Student: The target is a VOC family protein from a Dehalococcoidia bacterium: MPQPVVHFEISAKDRAKITDFYSQLFGWQVNADNPMNYGLASTKDGELGIDGGIYQQQDENDTPGVRVYAQVDDAAAYLAKAQELGGTPVQEAMEIPGMGIIIGMFLDPEGNRFGVIQPLHGHG

The starting design is an 85-residue minibinder: MIAALELKDGLYLLAVEANGRYAIGKAPREIAERFLREYRRRYPDDLSDEEFEEVARFVREEAGDTASELTAKQYRAVFIAVLVR

The two are predicted to dock like this:
Amino acid sequence: MPQPVVHFEISAKDRAKITDFYSQLFGWQVNADNPMNYGLASTKDGELGIDGGIYQQQDENDTPGVRVYAQVDDAAAYLAKAQELGGTPVQEAMEIPGMGIIIGMFLDPEGNRFGVIQPLHGHG
Amino acid sequence: MIAALELKDGLYLLAVEANGRYAIGKAPREIAERFLREYRRRYPDDLSDEEFEEVARFVREEAGDTASELTAKQYRAVFIAVLVR
Repeated sequence: MPQPVVHFEISAKDRAKITDFYSQLFGWQVNADNPMNYGLASTKDGELGIDGGIYQQQDENDTPGVRVYAQVDDAAAYLAKAQELGGTPVQEAMEIPGMGIIIGMFLDPEGNRFGVIQPLHGHG
Repeated sequence: MIAALELKDGLYLLAVEANGRYAIGKAPREIAERFLREYRRRYPDDLSDEEFEEVARFVREEAGDTASELTAKQYRAVFIAVLVR
């Protein structure tokens, strides 16, 4: 079974400018009223589409760009498999307590950043 | 900083951040509204360590098993969960 893409992120050098760009272009509603100013971009139309985030680049290694997250049943296993296939894990599988997910990131063989999200049952 | 965000299941994420510390929990809308009314207005800017502990205690008491103190890395990832879950 293919692993579906369920989330996107845009890493920005200037989060406010990029938020304004996409709000004007696509009409996205973006809410960054939180301690990290993470822009929660609501783009879904009913069941159509995916939601995403627009956030301020955290350091020079967090290169500006668009990345996506695939939902998987075992984030650590997929990071290990990505490495076997020529990729490079860059964030180990990390549980987010209270939120019921594990998140990880890797670079594919050409250096594109790609995330994995493992939902955990019973959290919620 | 103190915030509350609506989740897809109708619950609210309560969040408080100060001095490199991050606490979260999930609560019903009525509790989230009280959280913002009592604490966000009272502490609109930076919180002292003592003020953080006060707000974090409210979160633990109201959110029960969903309450957690997170690293900065984990906290950034919370917002992904808000949209996916």

How does it sit?

Tutor: Its third helix lies across the target's strands, between loops bearing target Met36 and Met99. Binder Phe79, Ile80 and Leu83 supply nonpolar packing, while binder Arg76 pairs with target Glu9. Every structure and every gain, loss or tie we discuss is computed, not measured.

Student: Take lysine 8 to isoleucine with tyrosine 75 to glutamate. The loop lysine pairs with target Asp51, near target Lys44; the helix tyrosine rests on target Pro35 and Met36.

Tutor: This variant is a poorer predicted binder than the start, with no reliable placement. Losing a salt bridge or putting charge against nonpolar residues could each be responsible.

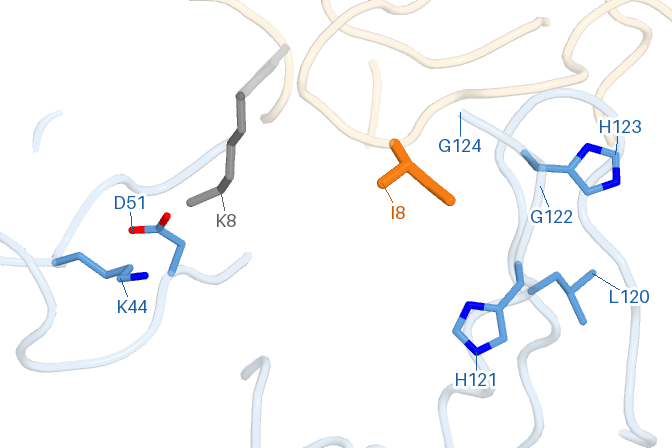
Lysine 8 to isoleucine near target Lys44 and Asp51, with the old side chain gray, the new orange and target residues blue. The close-ups each come from a single predicted structure, whose polar contacts are dashed; the text goes by what most predictions agree on, which may be fewer bonds.

Student: What about tyrosine 75 to methionine with arginine 85 to phenylalanine? That terminal arginine touches target Ile101.

Tutor: The pair is predicted to stabilize the complex and becomes the current lead. Met75 keeps target Met36, while Phe85 reaches target Gln71, Ile101, Ile117, Pro119 and His123. A ring plausibly suits that largely nonpolar patch, though either edit could contribute.

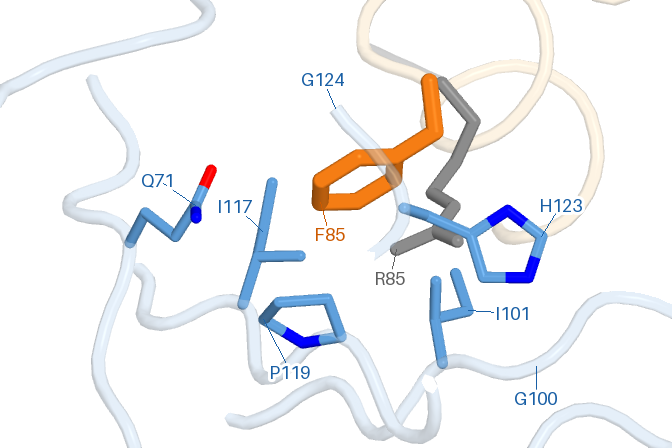
Arginine 85 to phenylalanine among target Gln71, Ile101, Ile117 and Pro119.

Student: And lysine 8 to phenylalanine with leucine 83 to tryptophan? Lys8 now grazes target Asp51; Leu83, on the helix, meets target His7, Leu40, Asp51 and Gly52.

Tutor: It scores far below the current lead and has no dependable pose. Tryptophan may be too bulky there, but the edits cannot be separated.

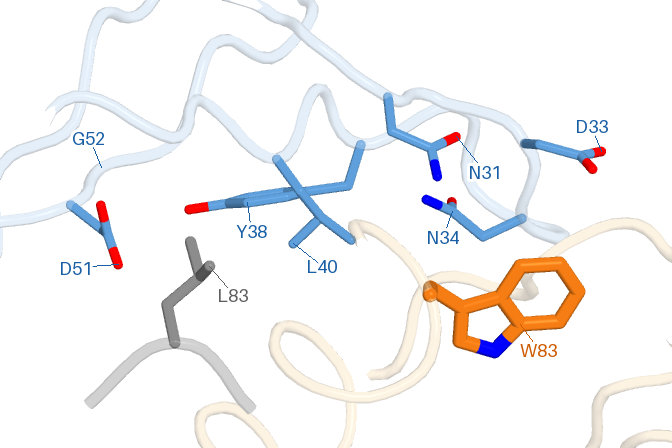
Leucine 83 to tryptophan near target Leu40, Asp51 and Gly52.

Student: Arginine 76 to leucine? The arginine bridges to target Glu9 and leans on target Tyr38 and Tyr55.

Tutor: That gives a poorer predicted binder. Leucine touches both tyrosines and target Met36, but this packing apparently cannot replace the charge pairing.

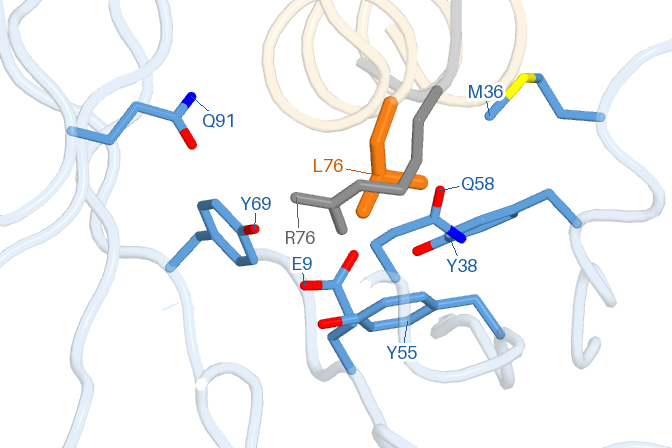
Arginine 76 to leucine beside target Glu9, Tyr38 and Tyr55.

Student: Consider glutamate 17 to phenylalanine with phenylalanine 79 to tryptophan. Glu17, on the second strand, touches target Pro35; Phe79 nestles among target Asn34, Met36, Tyr38 and Leu40.

Tutor: Together they are predicted to destabilize the complex greatly, leaving its arrangement uncertain. Either larger side chain might crowd that target loop.

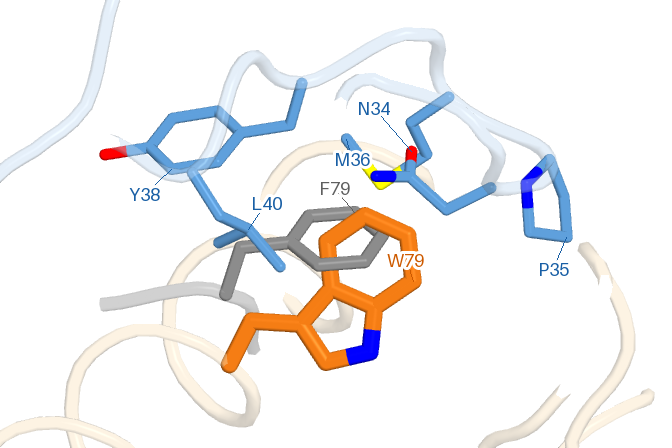
Phenylalanine 79 to tryptophan near target Asn34, Met36, Tyr38 and Leu40.

Student: How about alanine 81 to isoleucine? This helix alanine contacts target Met99 and Ile101.

Tutor: The variant scores far below the current lead, without a trustworthy pose. The neighbors are nonpolar, but the space may fit little more than a methyl group.

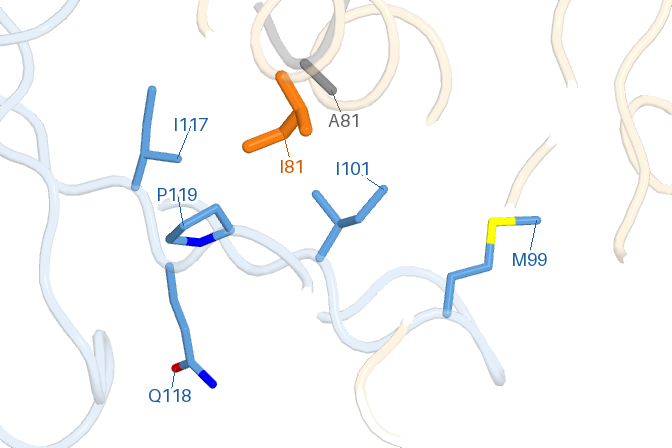
Alanine 81 to isoleucine beside target Met99 and Ile101.

Student: Threonine 66 to valine? It sits in a loop, just brushing target Gly98.

Tutor: It is a much poorer predicted binder, with no convincing placement. So faint a contact doesn't explain that; perhaps the hydroxyl supports the binder's own loop.

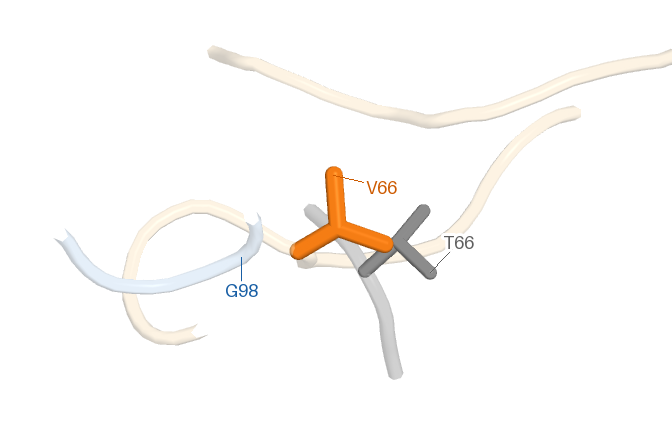
Threonine 66 to valine near target Gly98.

Student: And alanine 81 to leucine, again starting from the methyl against target Met99 and Ile101?

Tutor: This is predicted to destabilize the complex severely, and the pose is unreliable. Isoleucine and leucine branch differently yet fare alike, suggesting size is the problem.

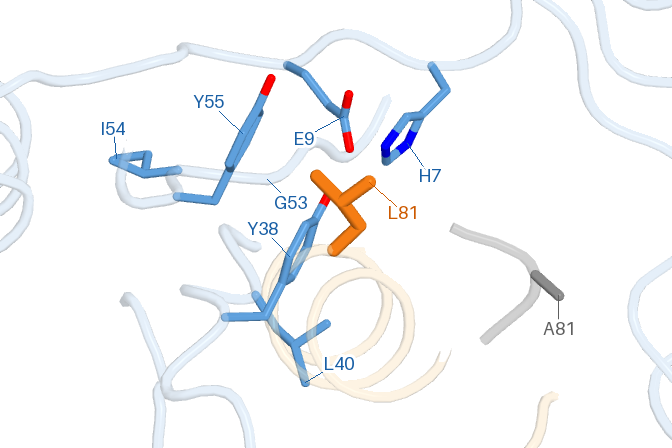
Alanine 81 to leucine, shown with target His7, Glu9, Tyr38 and Leu40.

Student: What of alanine 23 to tyrosine? That third-strand alanine makes no lasting target contact.

Tutor: It is a better predicted binder and becomes the current lead. Tyrosine makes no lasting contact either, but binder Leu13 gains target Met99, and binder Gln74 hydrogen-bonds to the backbone of target Glu95. The benefit may be indirect, through the binder's own packing.

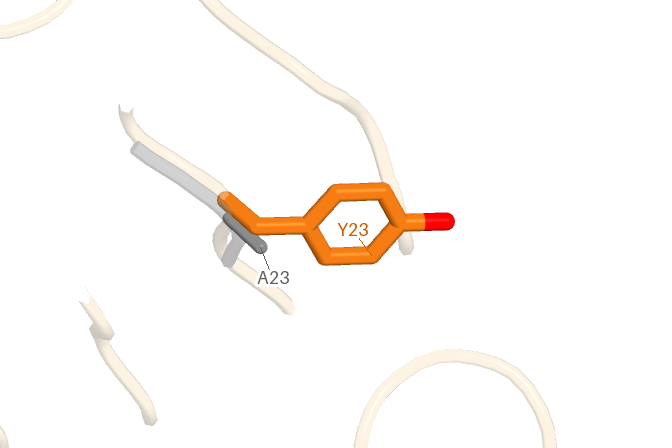
Alanine 23 to tyrosine, with no target residue near enough to draw.

Student: Lysine 26 to tyrosine? On the same strand, the lysine lies against target Met99.

Tutor: This one scores below the current lead. Tyrosine reaches target Gly98 and Met99, but binder Leu13 and Ile24 both lose that methionine, so the ring may displace useful packing.

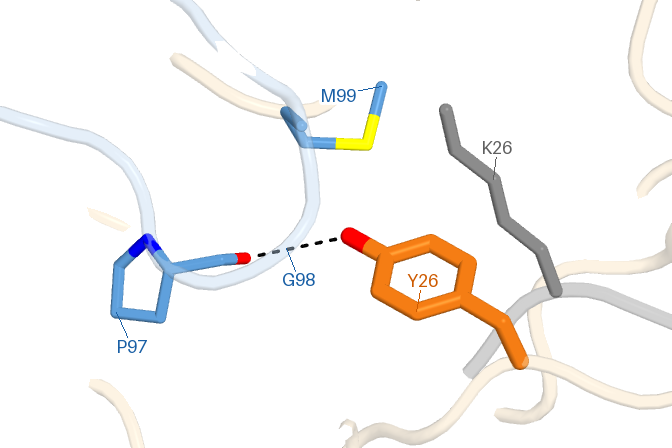
Lysine 26 to tyrosine beside target Gly98 and Met99.

Student: Take leucine 5 to aspartate with glutamine 74 to isoleucine. Leu5, on the first strand, touches target Leu40; the helix's Gln74 meets target Met94 and Ile96 and bonds to target Glu95's backbone.

Tutor: The result is a far poorer predicted binder whose placement is unresolved. Charge in a greasy contact or the missing amide could be to blame.

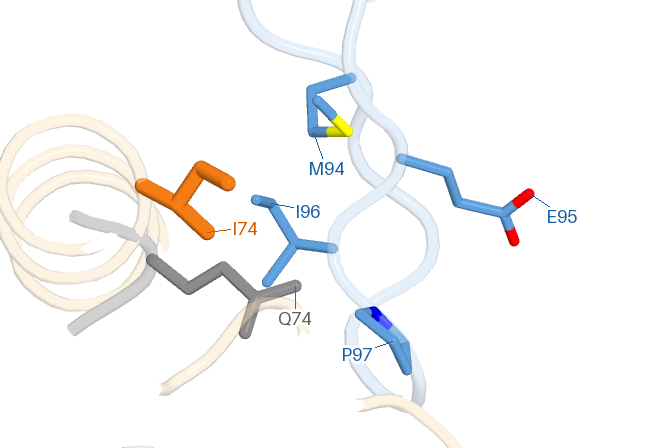
Glutamine 74 to isoleucine near target Met94, Glu95 and Ile96.

Student: What about alanine 3 to asparagine with glutamine 74 to phenylalanine? Gln74 has those same contacts, and Ala3 skims target Asp33, Asn34 and Pro35.

Tutor: They are predicted to destabilize the complex. Asn3 hydrogen-bonds to target Asp33, and Phe74 rests on target Met94 and Pro97. Those gains may not repay losing target Ile96 and the backbone bond, though neither edit is isolated.

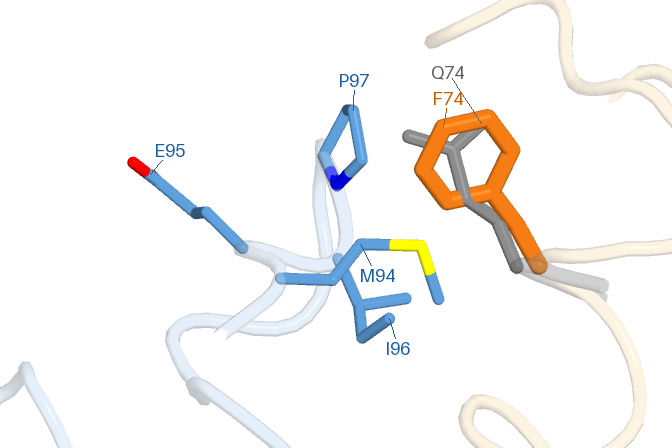
Glutamine 74 to phenylalanine near target Met94, Ile96 and Pro97.

Student: Isoleucine 80 to leucine? The isoleucine sits on target His7, Tyr69 and Ile117.

Tutor: It scores below the current lead. The binder shifts, and leucine meets target Tyr38, Tyr69 and Ile103. With size unchanged, isoleucine's branching probably fits these strands better.

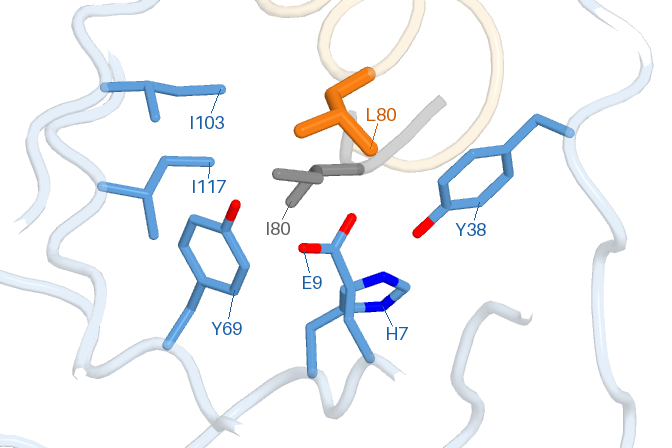
Isoleucine 80 to leucine among target His7, Tyr38, Tyr69, Ile103 and Ile117.

Student: And leucine 83 to alanine, where leucine presses on target His7, Leu40, Asp51 and Gly52?

Tutor: That is predicted to stabilize the complex, making it the current lead. Alanine hardly reaches the target, while binder Lys73 gains target Gln91 and binder Arg76 hydrogen-bonds to target Gln58. Less bulk may let the helix settle more favorably.

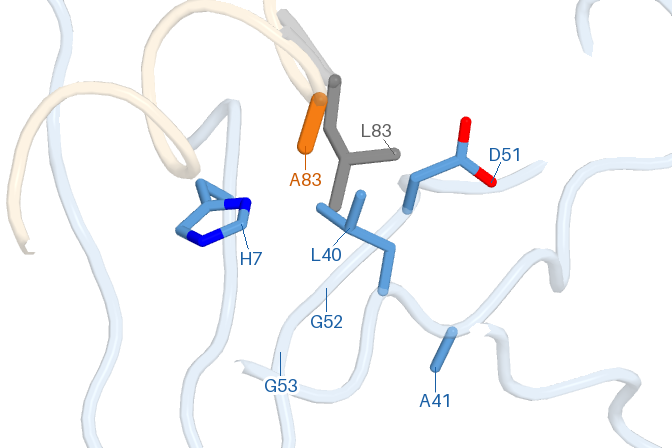
Leucine 83 to alanine near target His7, Leu40 and Asp51.

Student: Lysine 8 to glutamate with glutamate 17 to valine? Lys8 is paired with target Asp51, and Glu17 touches target Pro35.

Tutor: The variant is a poorer predicted binder. Val17 keeps the proline, but Glu8 has no stable partner. Repulsion from target Asp51 is plausible, although valine may share the blame.

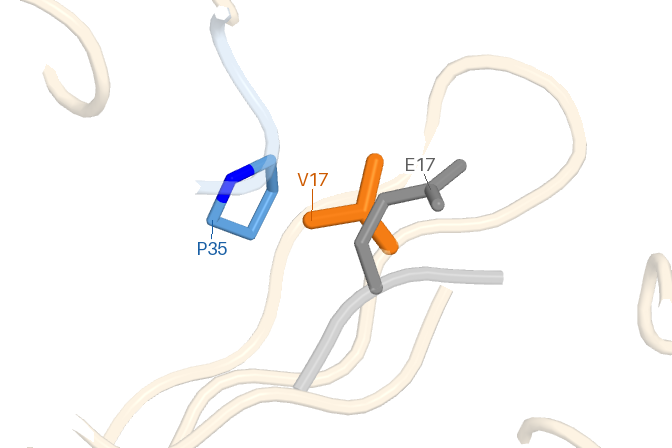
Glutamate 17 to valine beside target Pro35.

Student: How about valine 84 to isoleucine? Just past the helix, valine contacts target Val6 and His7.

Tutor: It scores about level with the current lead, which stays. Isoleucine adds target Ile117, but binder Leu13 loses target Met99, so gains and losses may cancel.

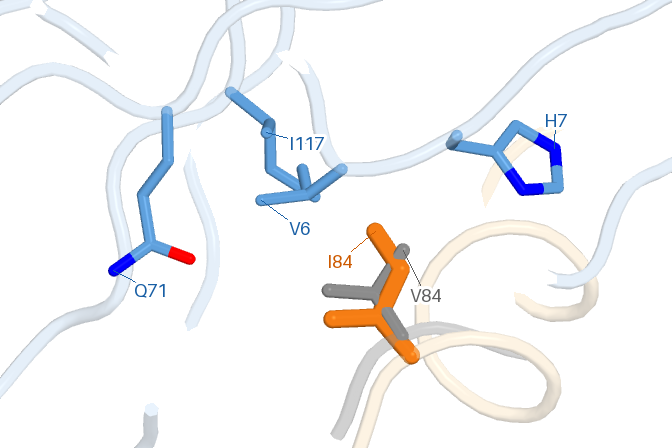
Valine 84 to isoleucine near target Val6, His7 and Ile117.

Student: And alanine 77 to phenylalanine with valine 84 to glycine? Ala77, on the helix, touches target Ile96 and Ile103; Val84 still meets target Val6 and His7.

Tutor: This is a better predicted binder and becomes the current lead. Phe77 keeps both isoleucines and adds target Gln91, Met94 and Met105, while Gly84 only grazes target Val6. The ring seems to fill a hydrophobic hollow, but glycine's flexibility could also help.

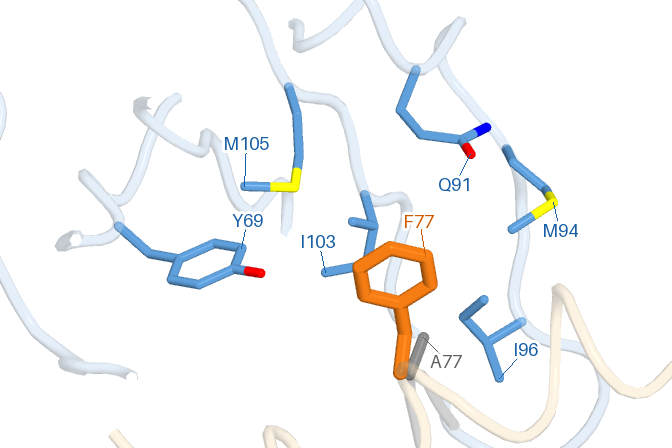
Alanine 77 to phenylalanine among target Met94, Ile96, Ile103 and Met105.

Student: Which design is best overall?

Tutor: That one, carrying Tyr23, Met75, Phe77, Ala83, Gly84 and Phe85. It is a far better predicted binder than the start, with a confidently modelled interface. Its sequence is: MIAALELKDGLYLLAVEANGRYYIGKAPREIAERFLREYRRRYPDDLSDEEFEEVARFVREEAGDTASELTAKQMRFVFIAVAGF

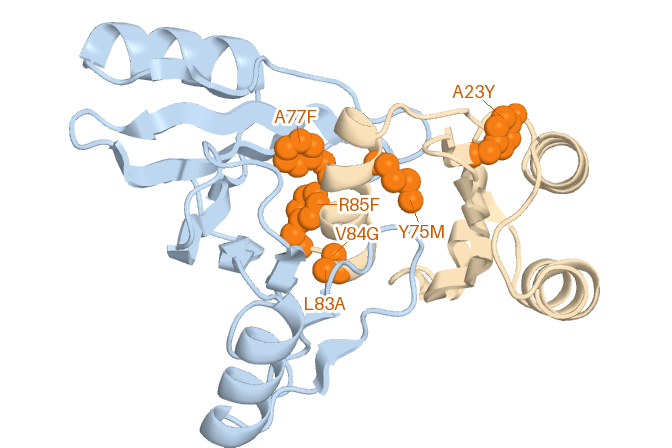
The final complex, target pale blue and binder pale orange, with side chains that differ from the start as orange spheres.

Student: So what does this target want?

Tutor: The predictions favor a mostly nonpolar helix face with carefully placed bulk. Binder Arg76 supplies positive charge for target Glu9, Phe79 a ring against target Met36 and Tyr38, and Ile80 the preferred branching over target His7 and Tyr69. Phenylalanines at binder positions 77 and 85 cover the hydrophobic patches around target Ile103 and Ile101, though each arrives with a companion edit.

They also favor alanine at binder positions 81 and 83, tyrosine at 23, and retaining Thr66 and Lys26. Avoid enlarging Ala81 or removing Arg76's charge. On less certain evidence from paired edits, keep Lys8 and Gln74, and avoid acids at binder positions 5 and 75 and tryptophan at 79 and 83.